Client: My target is a bacterial cupin domain-containing protein. Where does the minibinder sit on it?

Target sequence: MSLIESYSVKEAGFNPFLIREGWQIAQLNFFEEQHINNINKMEVHHDTDEVFILLEGKAVLISGAIKDNVIKFSADIVKPYVVYNVPKNVWHNIAMEEGCKLLIVEKSGTHINDVEYMPLNIAQINDLKIEAKKY

Starting binder: MTRAEHRSEIRMFQNILKVLTGHLERATTSRDRRFYLQLIVDSAKAIRKNAQAIGDPETDEGVVILVIAIIAEYADDGAQASAFIADLLSV

Backbone model:
């Protein structure tokens, strides 16, 4: 019997599969809420950075900066073998195509105890889509 | 939040609870068991809140029964078990 643990995550959605004191690793497998046409909110974590690594497929990492109560979106096409870090207190979301799989590293318990959502209105959703689709 | 969104949250936290239980079963120290028990209780409370929001008492009550059994098996002593159960039932 090996002392090495291994994990294979097939389930759609957000699946933290390795949880330790202080850190966790999750796999995010495409589900419909993450399709660009269905993104309607941003999220932020105040106590952790969130690292994204592309395992398979295509994704666009979206960040938002708030100035004078207006959110400005930026988009980064997620490239293979590039590590993307979303710093704490940065509004973000990720648009995924079907079949996309991402690895996520962050502080343990974040989605239980450290998530805030910002619902977007129709104009903001349109702005987000325009920015994400430039690439 | 819509009914469908609440159900999606329940599914996510049920999966997280299963992972945490596996980690708890493998834990070898009181510190690690306490850490995983706290996250299990927190996840269960999230399930309870979402189940209550959609009027699903079967899910609400089911997670309470499940997590009380886990606490009883893995808590260090009766005082710790009582504290975790009180926390779980605070929702």
């Amino acid at each position: 019997m090996s002392l090495i643990e291994s994990y294979s995550v097939k389930e759609a959605g957000f699946n933290p599969f390795l949880i330790r004191e202080g850190w966790q690793i999750a796999q995010l497998n495409f589900f419909e809420e993450q399709h660009i046409n269905n993104i309607n909110k941003m999220e932020v974590h105040h106590d952790t950075d969130e690292v994204f690594i592309l395992l398979e497929g295509k994704a666009v990492l979206i960040s938002g900066a708030i100035k004078d109560n207006v959110i400005k979106f930026s988009a980064d096409i997620v490239k293979p073998y590039v590590v993307y870090n979303v710093p704490k207190n940065v509004w973000h979301n990720i648009a995924m195509e079907e079949g996309c799989k991402l690895l996520i590293v962050e502080k343990s318990g974040t989605h239980i105890n450290d998530v805030e959502y910002m619902p977007l209105n129709i104009a903001q959703i349109n702005d987000l889509k325009i920015e994400a689709k430039k690439y | 939040m819509t009914r469908a969104e609440h159900r999606s949250e329940i599914r996510m936290f049920q999966n997280i609870l299963k992972v945490l239980t596996g980690h708890l079963e493998r834990a070898t120290t009181s510190r690690d068991r306490r850490f995983y028990l706290q996250l299990i209780v927190d996840s269960a409370k999230a399930i309870r809140k979402n189940a209550q929001a959609i009027g699903d008492p079967e899910t609400d009550e089911g997670v309470v029964i499940l997590v009380i059994a886990i606490i009883a098996e893995y808590a260090d002593d009766g005082a710790q078990a009582s504290a975790f159960i009180a926390d779980l039932l605070s929702v």

Consultant: Its first two helices lie against a patch of strands, loops and a short helix. The structures and the effects on binding are all computational judgments of a predicted interface, not measurements.

Client: Would the D32I mutant bind more weakly than the starting design, or more strongly?

Consultant: Probably neither; the prediction is roughly equal. Binder Asp32, on helix 2, sits near the like charge of target Glu21. Isoleucine removes that pairing but makes no steady contact. The starting design stays.

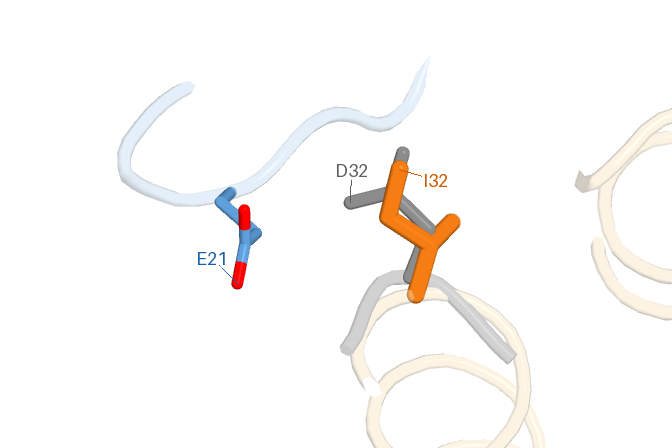
D32I beside target Glu21, with the old side chain gray, the new one orange and target residues blue. Dashes in these pictures mark polar contacts in a single prediction; the description keeps to bonds found in a majority of the models.

Client: Is N15M/F35N/Y36R an improvement?

Consultant: No, a large predicted regression, and it is dropped. Binder Asn15 only grazes the target, but on helix 2, Phe35 rests against target Arg20 and Glu21, and Tyr36 hydrogen-bonds to the backbone of target Ile19. The mutant cannot be placed reliably, so its contacts are unknown.

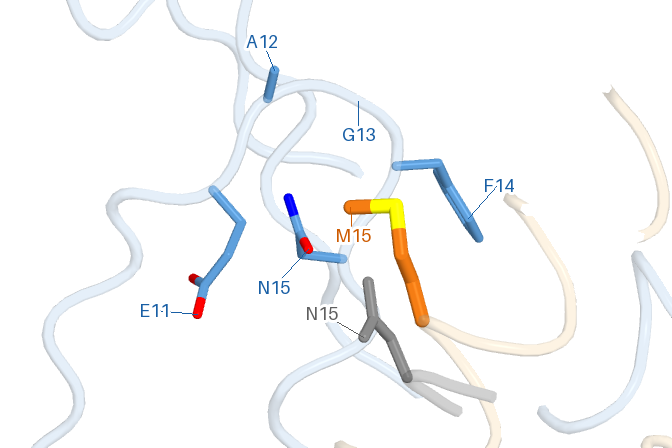
N15M with target residues Glu11 through Asn15.

Client: Is L20I/F35N/Y36E bad news?

Consultant: Yes, predicted binding suffers badly, again without a dependable pose. Binder Leu20 originally lies against target Ile19. Both rejected triples replace the same two aromatics, which suggests those rings help seat helix 2, though neither is tested alone.

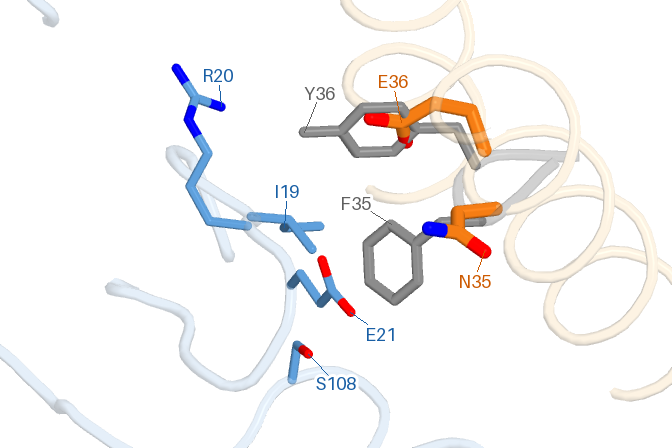
F35N and Y36E with target Ile19, Arg20, Glu21 and Ser108.

Client: How does binding shift, if at all, with N15S/D42I/S43A?

Consultant: Downward in the prediction, so the start stands. Binder positions 15 and 43 remain marginal, while Ile42 and Ile16 gain contact with target Ile112. However, binder Met12 loses target Phe14 and binder Phe13 loses target His111, which may outweigh the gains.

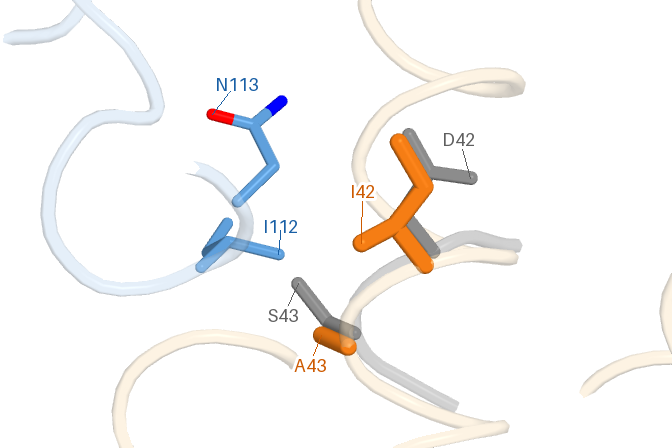
D42I and S43A with target Ile112 and Asn113.

Client: Does I16Q reduce binding?

Consultant: No, predicted binding holds, though the mutant is not kept. At this helix 1 position, glutamine leans on target Pro16 just as isoleucine does.

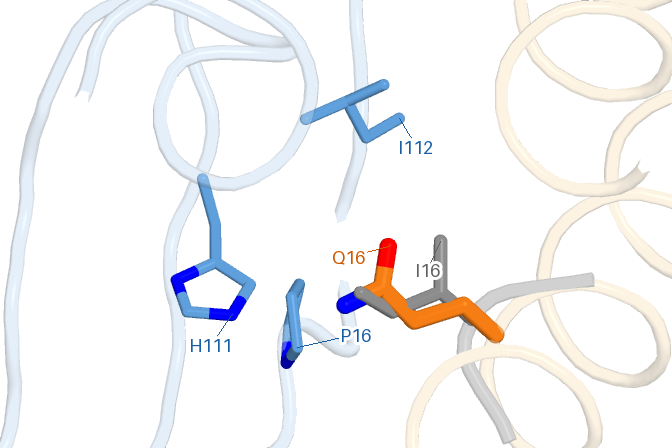
I16Q with target Pro16, His111 and Ile112.

Client: Would I16Y bind more weakly or more strongly?

Consultant: More strongly, by the prediction, making it the best design so far. Tyrosine keeps target Pro16 and also reaches target Ile19, Gly109 and Ile112, hydrogen-bonding to Gln24 and the Gly109 backbone. Its ring probably bridges the nonpolar surfaces while its hydroxyl finds polar partners, which neither isoleucine nor glutamine manages.

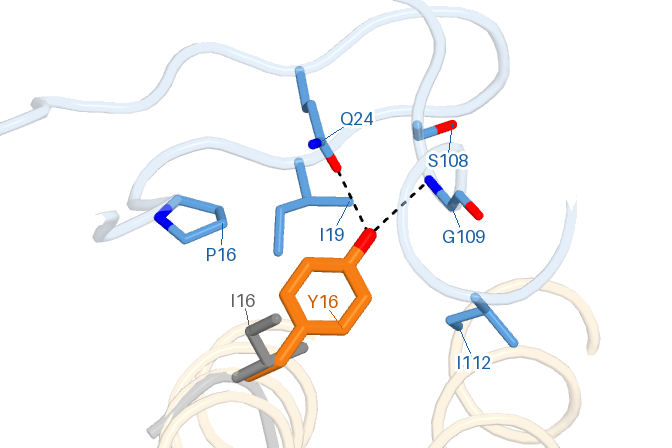
I16Y with target Pro16, Ile19, Gln24, Gly109 and Ile112.

Client: Does F13L/H23Y/F35Y improve on that?

Consultant: No, modelled binding is neither better nor worse, so only I16Y carries forward. Binder Leu13 keeps target Ile112 but loses His111. Binder Tyr23 trades a hydrogen bond to the target's Ile19 backbone for one to its Tyr7. Binder Tyr35 gives up target Arg20 but bonds to Ser108 and the Gly22 backbone. The gains and losses may cancel.

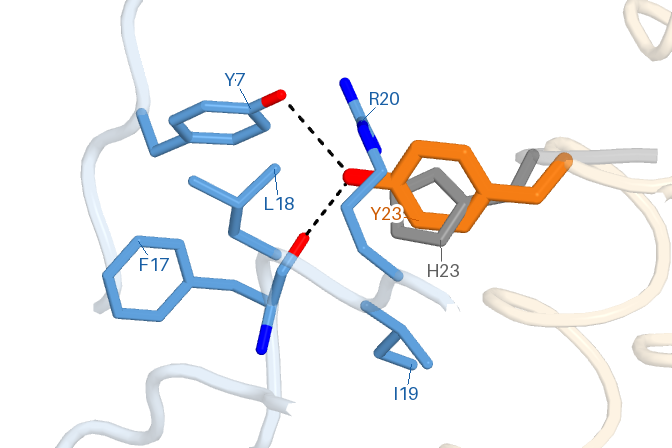
H23Y with target Tyr7, Phe17, Leu18 and Ile19.

Client: Is F13M/R26H/F35S bad news?

Consultant: Yes, binding is predicted to suffer, and it is set aside. Binder Met13 preserves the contacts with target His111 and Ile112, and position 26 loses only glancing ones. Binder Ser35 keeps target Glu21 but loses Arg20, so the missing ring is a plausible cause.

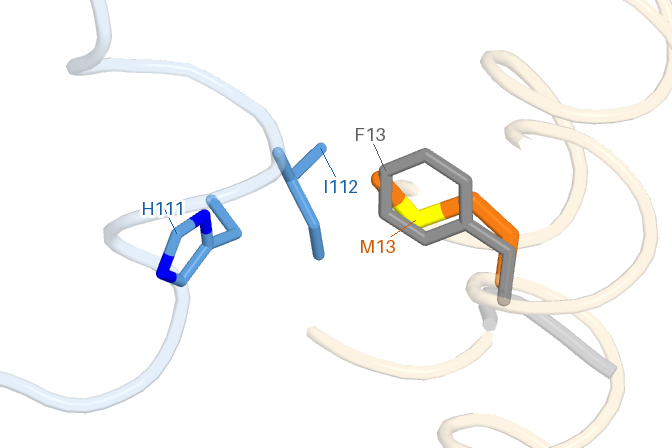
F13M with target His111 and Ile112.

Client: Can you tell me how binding shifts with R31M/Y36F/L39D?

Consultant: Sharply downward, as computed. Binder Met31 cannot keep arginine's salt bridge to target Glu21. Binder Phe36 lacks the hydroxyl that bonds to target Arg20 and the Ile19 backbone, and binder Asp39 puts a charge near nonpolar target Ile112. Any could contribute, and none is kept.

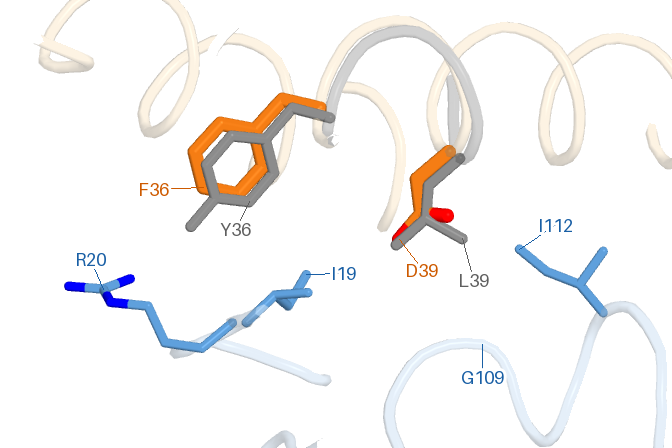
Y36F and L39D with target Ile19, Arg20, Gly109 and Ile112.

Client: Does F13P/L20F/R26N reduce binding?

Consultant: Yes, greatly in the prediction, so it is dropped. Binder Pro13 loses target His111 and Ile112, Asn26 makes no steady contact, and Phe20 adds target Ile112. Binder Tyr16 also loses its hydrogen bonds. Proline may distort helix 1, or the bulkier Phe20 may displace the tyrosine.

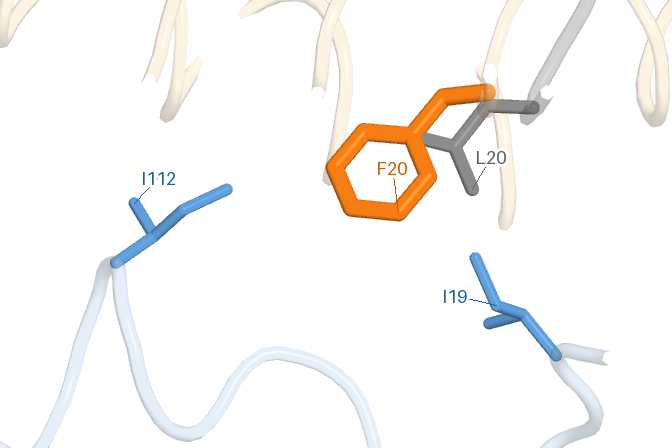
L20F with target Ile19 and Ile112.

Client: Would E5Q/E9D/V19Y bind more weakly or more strongly?

Consultant: Stronger binding is expected, and all three substitutions join I16Y in the best design so far. Binder Val19 touches target Phe17 and Ile19, whereas tyrosine spreads across target Asn15, Pro16 and Phe17 and hydrogen-bonds to that asparagine. The binder's own Asn15 gains a bond to the backbone of target Phe14. Binder Gln5 and Asp9 hardly reach the target, so V19Y is the likeliest contributor, though it is not isolated.

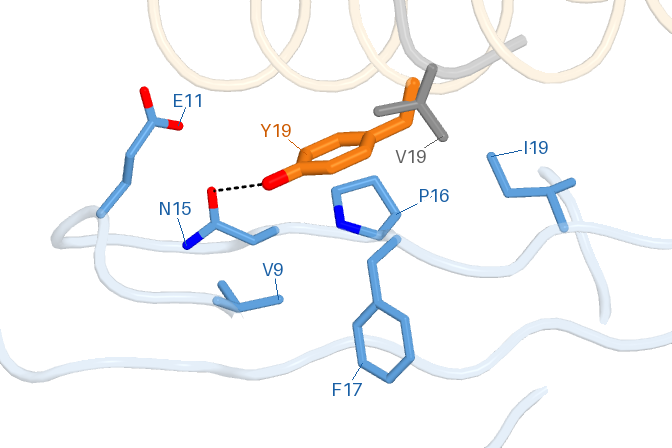
V19Y with target Asn15, Pro16, Phe17 and Ile19.

Client: Is L39M an improvement?

Consultant: No, predicted binding is about the same, and leucine stays. Binder Leu39 skims the surface, while methionine settles against target Ile19 and Ser108 without evident benefit.

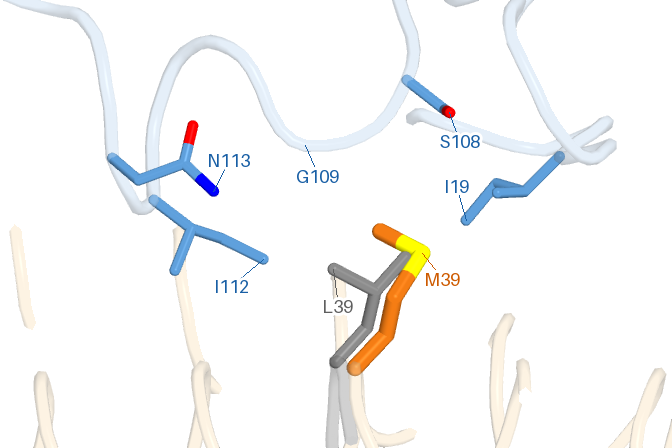
L39M with target Ile19, Ser108 and Ile112.

Client: Frankly, is Y16E/Y19L/S43V bad news?

Consultant: Yes, modelled binding suffers heavily, and it is rejected. Binder Glu16 hydrogen-bonds to target His111 but loses Phe14, Ile19, Gln24 and Ile112. Binder Leu19 merely brushes target Pro16. Closer contact between binder Val43 and target Ile112 apparently cannot replace two broad rings.

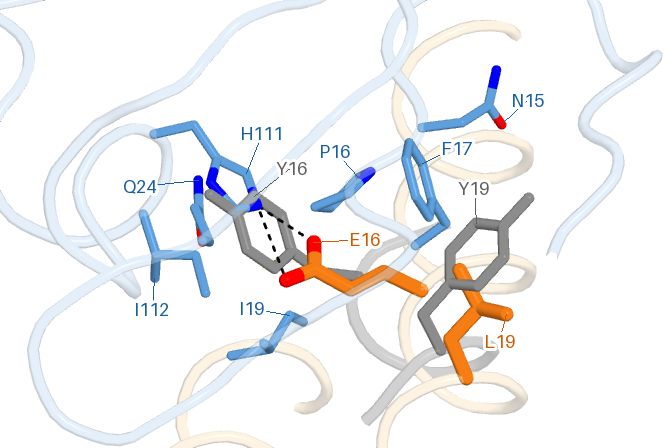
Y16E and Y19L with target Asn15, Pro16, Phe17, Gln24 and His111.

Client: Which way, if any, does N15H/H23I/Y36W move binding?

Consultant: Far downward in the prediction, so it is not kept. Each substitution removes hydrogen bonding to the target backbone: position 15 to target Phe14, position 23 to Phe17 and Ile19, and position 36 to Ile19. Tryptophan covers more of the target, yet the binder shifts, which suggests those bonds hold it in register.

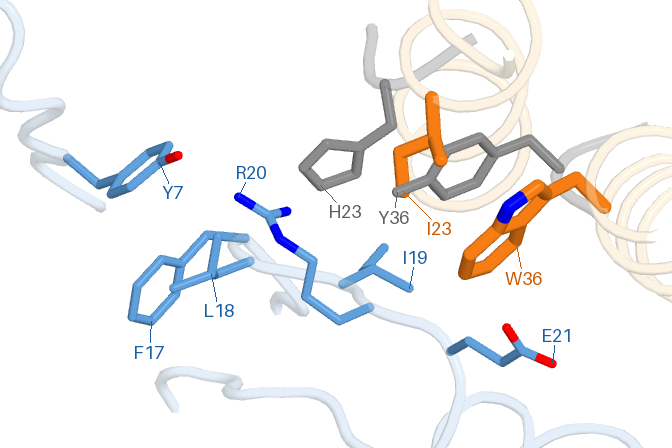
H23I and Y36W with target residues Phe17 through Glu21.

Client: Does Y16P/R26K/R31E reduce binding?

Consultant: Yes, a large loss is predicted, and it is discarded. Binder Pro16 retains only target Pro16 and His111 and may kink helix 1. Binder Glu31 replaces the salt bridge to target Glu21 with neighboring negative charges. Binder position 26 stays peripheral.

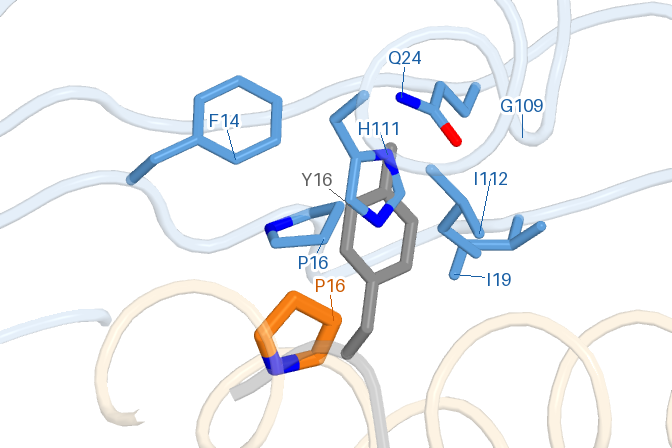
Y16P with target Phe14, Pro16, Ile19, Gln24 and His111.

Client: Would Y16E/Y19V/E25R bind more weakly or more strongly?

Consultant: Much more weakly, by the prediction, so the tyrosines stay. Binder Glu16 again bonds to target His111 while losing Phe14, Ile19 and Gln24, and binder Val19 reaches only target Phe17. Position 25 has no steady contact either way, which points to the lost rings.

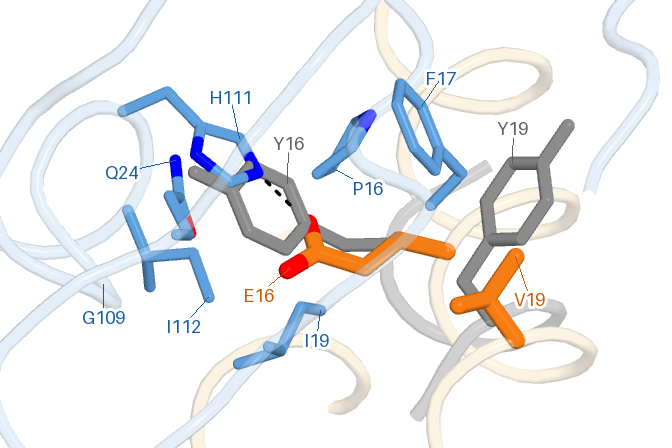
Y16E and Y19V with target Pro16, Phe17, Gln24 and His111.

Client: Is T2S/L39M/A72R an improvement?

Consultant: Yes, a predicted improvement, and all three are kept. Binder Met39 rests on target Ile19, which leucine only skims, but L39M alone is neutral. Positions 2, in a loop, and 72, on helix 3, make no steady target contact before or after. The contacts do not explain this gain.

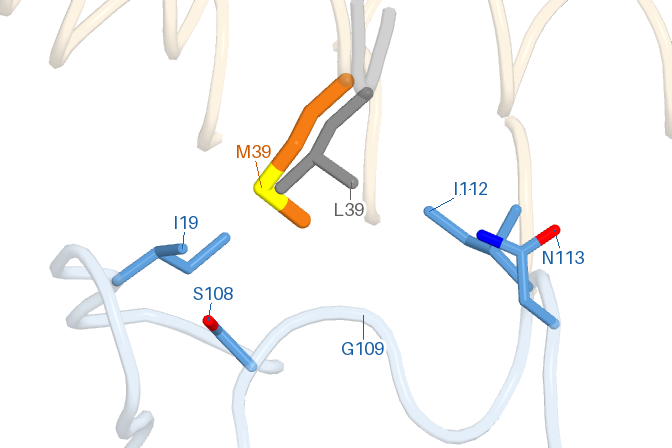
L39M with target Ile19, Ser108 and Ile112.

Client: Which design is best overall?

Consultant: The one carrying T2S/E5Q/E9D/I16Y/V19Y/L39M/A72R, which is predicted to bind far better than the start.

Final binder: MSRAQHRSDIRMFQNYLKYLTGHLERATTSRDRRFYLQMIVDSAKAIRKNAQAIGDPETDEGVVILVIAIIREYADDGAQASAFIADLLSV

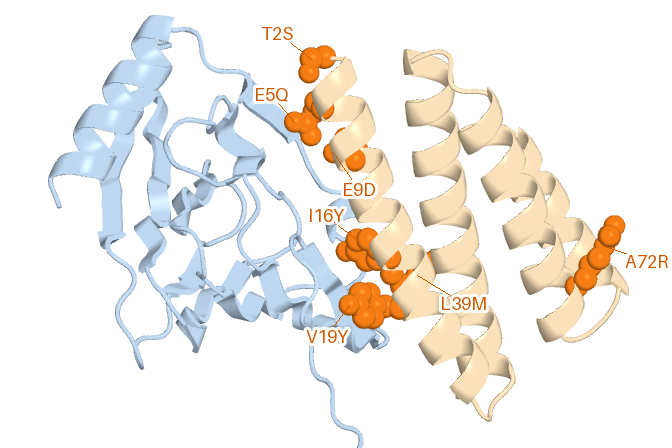
The final complex, with the target pale blue, the binder pale orange and side chains that differ from the start as orange spheres.

Client: So what does this target want from a binder?

Consultant: The predictions favor rings that both pack and hydrogen-bond. The clearest case is binder Tyr16, which spans target Phe14, Pro16, Ile19, His111 and Ile112 and bonds to Gln24.

The other lessons rest on combined substitutions and are less certain. On helix 1, the predictions favor Tyr19 over target Asn15 to Phe17, nonpolar side chains at 12, 13 and 20, and binder Asn15 and His23 bonding to the target backbone. On helix 2, they favor Tyr36 for another backbone bond, an aromatic at 35, and Arg31 opposite target Glu21.

They disfavor proline within helix 1, acidic residues at binder positions 16, 31 or 39, small polar residues at 35, and trading backbone hydrogen bonds for packing alone.